How can a helical minibinder cover a sheet of largely greasy side chains while also satisfying the charges and exposed backbone around it? That is the problem posed by this site on a gelsolin-like domain-containing protein from Onchocercidae.

The target sequence, possibly a single domain of the protein, is: MCSHQAEFVVAKHVVGFMSIVMDGCIFIWIGRRKRLDTLCFAQHFREMNLIESPNSNHLIDNFTIKLNKLFPDRQVFFSSDLCIEDMSFWNELLQAVKNYVSKNEEIFGVN

The 94-residue starting binder is: SKKKSAIEKAVRRLKALISKYKKREKEEKKEDDKKKKEVDADDMIELVAMLFEALKVLIKAQKGDDDDDLDEAMKELLKVIKEAMEELLEIAFS

The predicted pose of the binder on its target:
């Protein structure tokens, strides 16, 4: 165990990133205020919302599924406090996560 | 009702860890901030392990019953998981 954190700059937004990798599970938080406003779970490319916020919608759900595609053999939890409805932001954020994972393969146990 | 018992146990364990951690944080603020970070490594490992156990209990419970008592227990577990994770975020970005 250990948390691993980073800071990303995505479309002029500065966001914090924290990941925790455990046996068969990955938890990822991305945000600015250190809050779990949303919590979404994905496994086998199907998602379930555990904590919902009026400020978030299917963009968080879609992002969680895309994280599950990055980690197809794991249970994936994604949490955020972001109130960004721009789809291009979330697409760029996913690329930032993919780049971070590829540069830190030993942390995430990926090829 | 086994699910309710597991949920209540997870809640009690997480609450105890959060309380222990916050108490220790208060005492260490009277000392050097560097010491606070070094001493928390073992507590962090335990908190993370307990959080993942709680998340697994939550996922199992979500697949189940329409029991009103179970719903209330699950709401409490979610609240405590949120508190515990936000504490981890404070540590991670301190």

All structures and effects on binding described here are computed predictions, not laboratory measurements. Substitutions are always in the binder, and each mutant is made from the best design so far, which is replaced only when a mutant improves on it.

What does A49V/F93S do? The modelled interface deteriorates. Phe93, on binder helix 3, lies against target Gln5, Gly16, Met18, Trp29 and Lys34, whereas serine reaches only Lys34. Position 49 on helix 2 hardly meets the target, so the missing ring is the likelier cause.

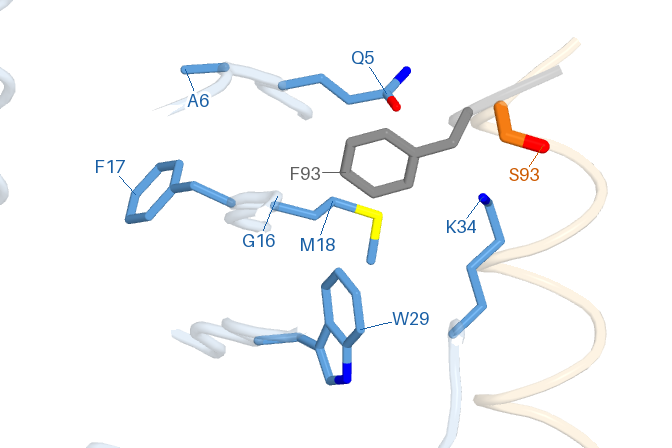
F93S, with the old side chain gray, the new one orange, and target residues including Met18, Trp29 and Lys34 blue. In every panel, a dashed line is a polar contact in that particular model; a bond that most other predictions lack is treated as absent in the text.

How does E90H/F93H fare? It is predicted to be strongly deleterious. Binder position 90 loses its salt bridge to target Lys34, and His93 contacts only that lysine. Though aromatic, histidine is probably too small and polar to replace phenylalanine here.

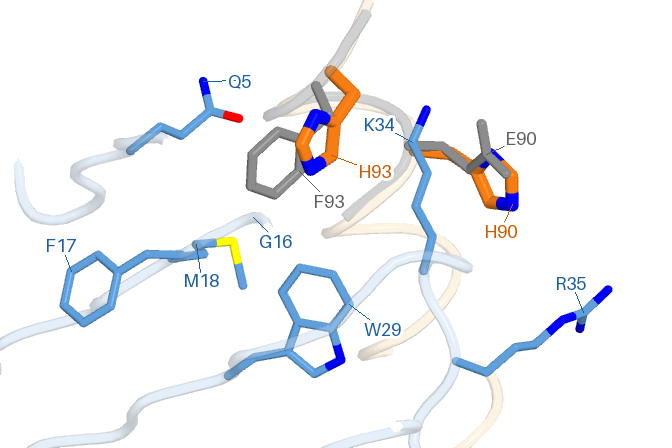
E90H/F93H beside target Met18, Trp29, Lys34 and Arg35.

What about M50V/K82R? The predicted effect is neutral. Binder position 50 has no lasting target contact with either side chain. On helix 3, Lys82 only grazes target Leu36 and Ile51, while arginine hydrogen-bonds to the Leu36 backbone without evident net benefit.

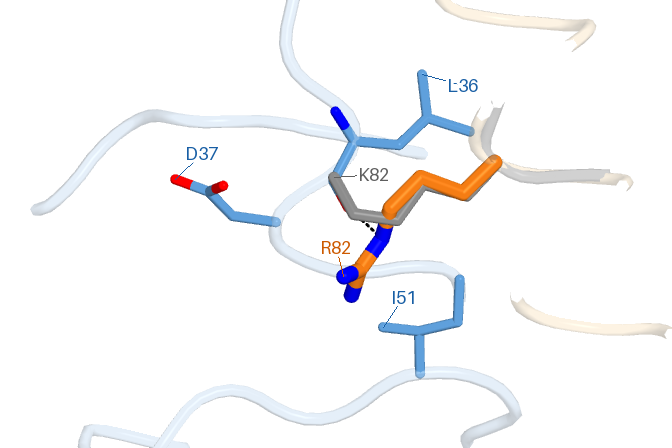
K82R near target Leu36, Asp37 and Ile51.

Does I59V/A92E change anything? The modelled interface holds about level. On helix 2, the smaller valine keeps target Phe41 and Phe77 but lets go of Leu50. Binder position 92 exchanges target Gln5 for contact with Met18 and a hydrogen bond to Ser3.

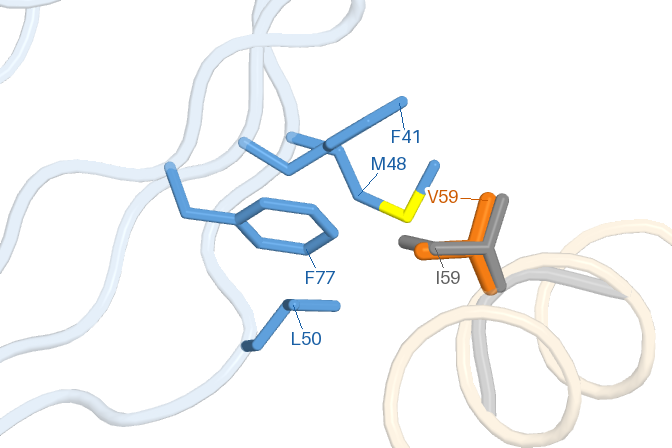
I59V among target Phe41, Met48, Leu50 and Phe77.

What follows from K82L/L88D? The modelled interface deteriorates sharply, and the binder can no longer be placed reliably. Both original residues only brush the target, Leu88 at target Met18 and Ile20. A carboxylate beside those nonpolar groups could be costly, but its effect cannot be separated from that of K82L.

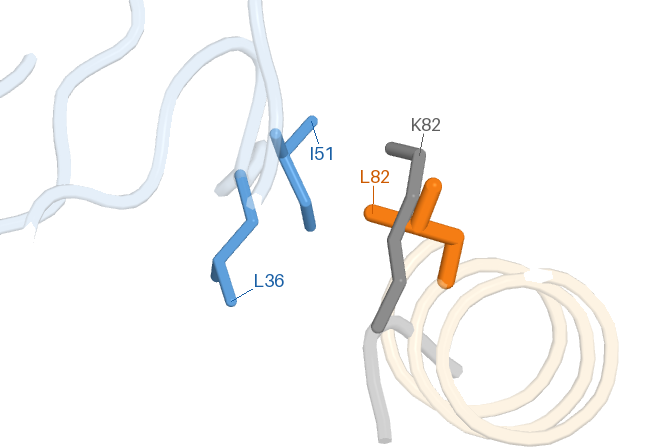
K82L, laid onto the earlier design's pose, near target Leu36 and Ile51.

How is F52Y/E86A received? It is predicted to be highly deleterious. Phe52, on binder helix 2, nestles among target Ile20, Met22, Cys25 and Phe27; tyrosine hydrogen-bonds to target Gln75 but leaves Ile20 and Phe27. Removing binder Glu86 also costs contact with target Arg35 and a hydrogen bond to the Leu36 backbone. Either loss could matter.

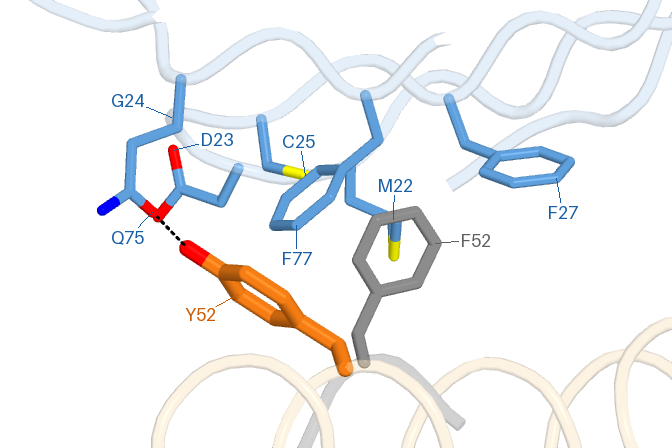
F52Y with target Met22, Cys25, Phe27 and Gln75.

What happens with K9R/L78K? The modelled interface improves, and both substitutions are carried forward. Leu78, on binder helix 3, rests on target Leu50 and Ile51. Lysine keeps the Ile51 contact and hydrogen-bonds to the Leu50 backbone, as suits a hydrocarbon stem tipped with a donor. Binder Gln62 also gains a bond to the target's Asn49 backbone. Position 9, on helix 1, stays out of the interface, so L78K probably drives the gain.

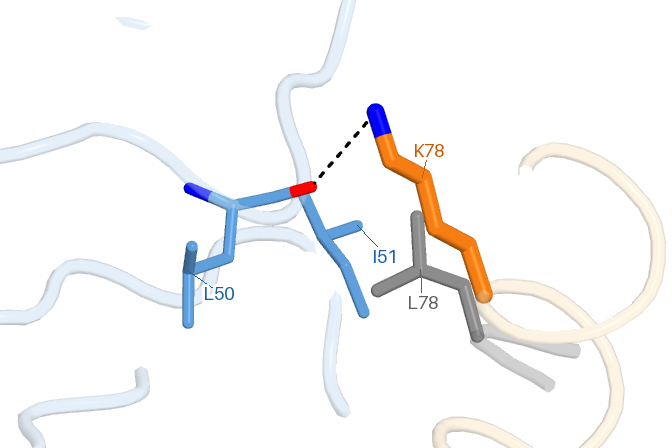
L78K alongside target Leu50 and Ile51.

Where does L55I/L89M lead? The modelled interface deteriorates badly. Each position keeps its partners and adds one, target Leu39 for Ile55 and target Arg35 for Met89. However, binder Lys78 loses its backbone bond, and that of Gln62 moves from target Asn49 to Leu50. Altered side-chain shapes may shift the fit even when hydrophobicity is conserved.

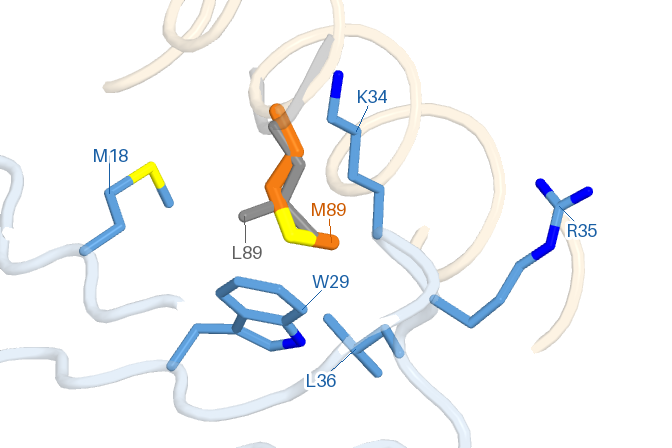
L89M against target Met18, Trp29, Lys34 and Arg35.

What is the effect of K82E/A92D? It is predicted to be strongly deleterious. In the best design so far, Lys82 bonds to the target's Leu36 backbone and pairs with its Asp37. Glutamate does neither and may repel that aspartate. Binder Asp92 gives up alanine's backbone bond to target Gln5 and contact with Met18, while binder Glu86 loses its hold too.

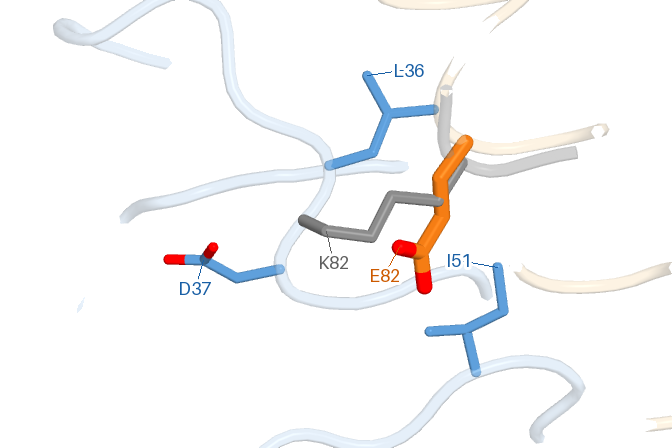
K82E near target Leu36, Asp37 and Ile51.

And I59E/L89M? The modelled interface deteriorates greatly. Binder position 59 keeps target Phe41 but trades Leu50 and Phe77 for Met48, plausibly because a charge is ill suited to this oily patch. Met89 again adds target Arg35; present in two poor mutants, it may share the blame.

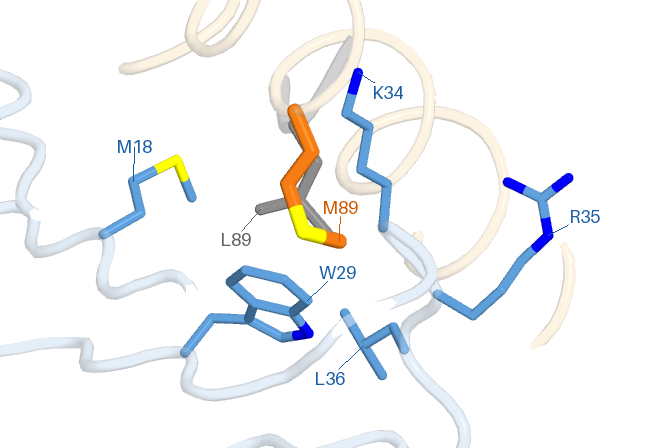
L89M beside target Met18, Trp29, Arg35 and Leu36.

Does M44T/I45M make a difference? It is predicted to be neutral. On helix 2, position 44 loses a glancing contact with target Ser3, and position 45 moves from target Met1 to Cys2. These contacts with the target's N-terminus seem to count for little.

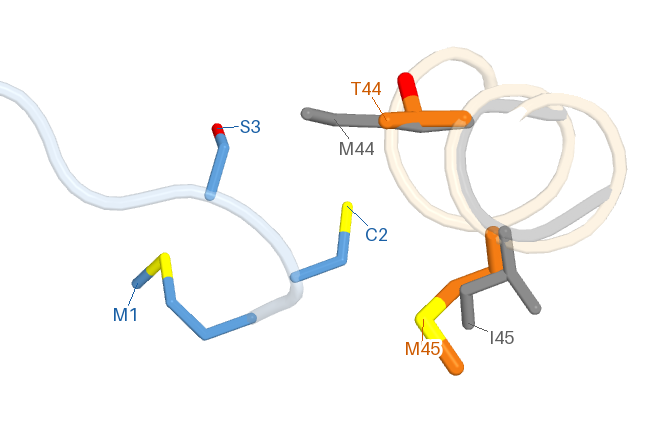
M44T/I45M by target Met1, Cys2 and Ser3.

How does Q62M/K82R compare? The modelled interface is about as good as before. Binder Met62 replaces the bond to target Asn49 with packing against Leu50, and binder Lys78 loses its backbone bond. Arg82 bonds to the backbone of target Leu36 and Asp37 but lacks the salt bridge. Gains and losses may cancel.

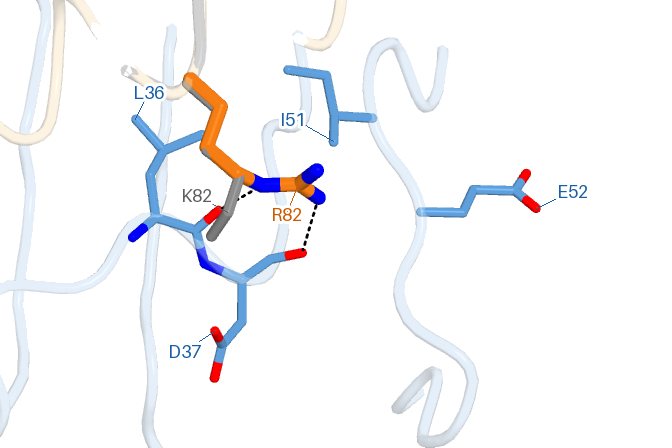
K82R with target Leu36, Asp37, Ile51 and Glu52.

What comes of I81Y/E86Q? The pair is predicted to be deleterious. Binder Ile81 scarcely reaches the target, whereas tyrosine meets its Phe27, Leu36, Leu39 and Ile51 and hydrogen-bonds to Ser79. Yet binder Phe52 and Leu58 lose contacts, suggesting that the bulky ring displaces helix 2. Position 86 also leaves target Arg35 and switches its backbone partner from Leu36 to Lys34.

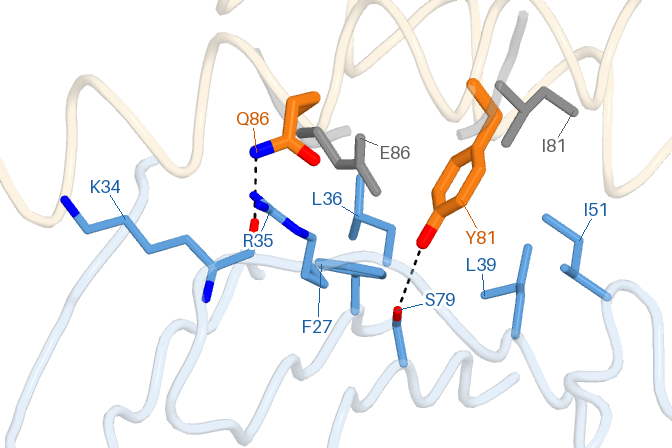
I81Y/E86Q among target Phe27, Lys34, Leu36, Leu39 and Ser79.

What does I45W/Q62I bring? The prediction is neutral. Binder Trp45 adds target Cys2 to its Met1 contact. Ile62 lies against target Met48 and Leu50, while the backbone bonds made by binder positions 62 and 78 disappear. As with methionine at 62, packing may compensate.

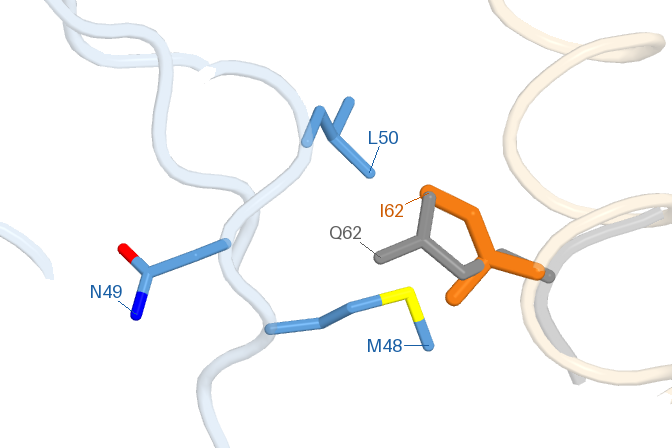
Q62I next to target Met48, Asn49 and Leu50.

How does K63L/K82L turn out? The modelled interface deteriorates severely. Binder position 63 touches target Met48 either way. Leu82 settles against target Leu36 and Ile51 but forfeits lysine's hydrogen bond and salt bridge, and binder Glu86 disengages from target Arg35 and Leu36. The lost polar links are the likelier explanation.

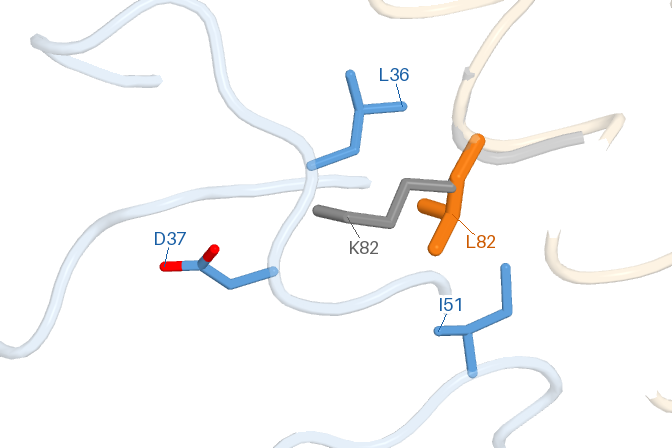
K82L beside target Leu36, Asp37 and Ile51.

What about L55K/F93R? It is predicted to be very deleterious, with no dependable bound arrangement to inspect. Binder Leu55 normally meets target Phe77, and Phe93 covers the patch around target Met18 and Trp29. Burying a charge at either place is presumably expensive.

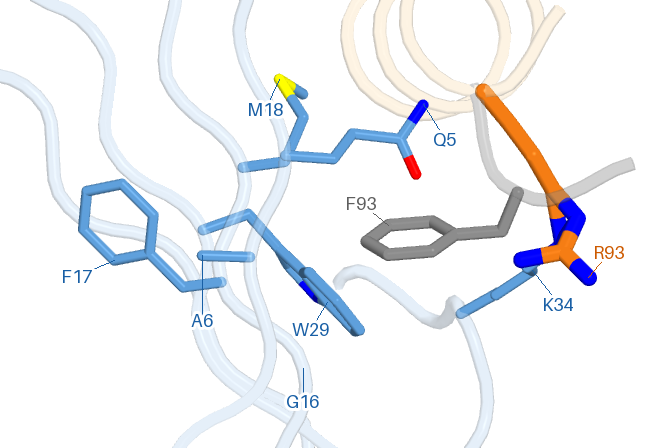
F93R with target Gln5, Met18, Trp29 and Lys34.

What does I59V/M85V do? The modelled interface improves, and both substitutions are kept. Val59 retains target Phe41, Leu50 and Phe77, and Val85, on helix 3, retains target Phe27 and Leu36. Binder Leu55, Gln62 and Leu88 gain target Phe27, Leu50 and Met18 respectively, although contacts with target Met1 fade and binder Phe52 leaves target Phe77. Smaller side chains may let the helices sit closer. I59V appears earlier in a neutral pair, which hints at M85V without isolating it.

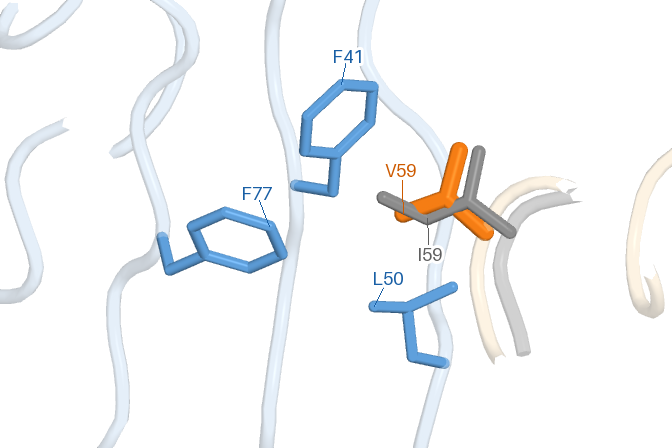
I59V against target Phe41, Leu50 and Phe77.

The best design overall carries K9R/I59V/L78K/M85V, and its confidently modelled interface improves on the start: SKKKSAIERAVRRLKALISKYKKREKEEKKEDDKKKKEVDADDMIELVAMLFEALKVLVKAQKGDDDDDLDEAMKELKKVIKEAVEELLEIAFS

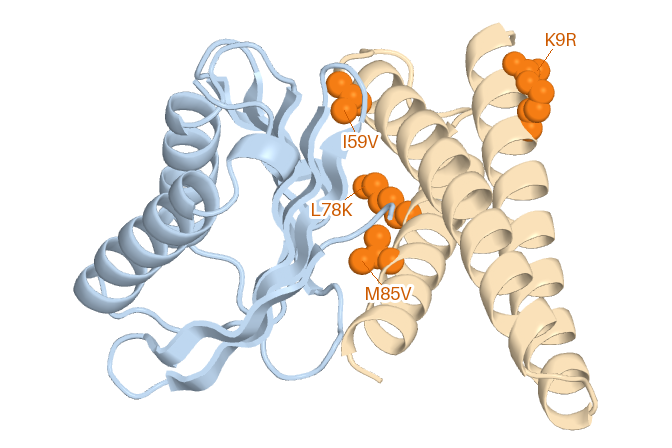
The whole final complex, with the target pale blue, the binder pale orange, and side chains that differ from the start as orange spheres.

What, then, does this target want? The predictions favor a hydrophobic face built from two helices. On helix 2, Phe52 covers target Ile20, Met22, Cys25 and Phe27, while Leu55 and a valine or isoleucine at 59 meet the region around target Phe77. On helix 3, compact Val85 fits target Phe27 and Leu36, and Leu89 and Phe93 cover target Met18 and Trp29.

Along the border, they favor polar side chains that reach the target's backbone: Lys78 to target Leu50, and both Glu86 and a lysine or arginine at 82 to target Leu36. Binder Glu90 complements target Lys34 and Arg35. Binder positions 44, 45, 50 and 62 appear more forgiving.

With the caution that every substitution comes paired with another, the predictions argue against charges at 55, 59 or 88, polar replacements for Phe52 or Phe93, a leucine or acid at 82, methionine at 89, and a bulky ring at 81. Extra contacts at one position are no guarantee of a better modelled fit across the whole face.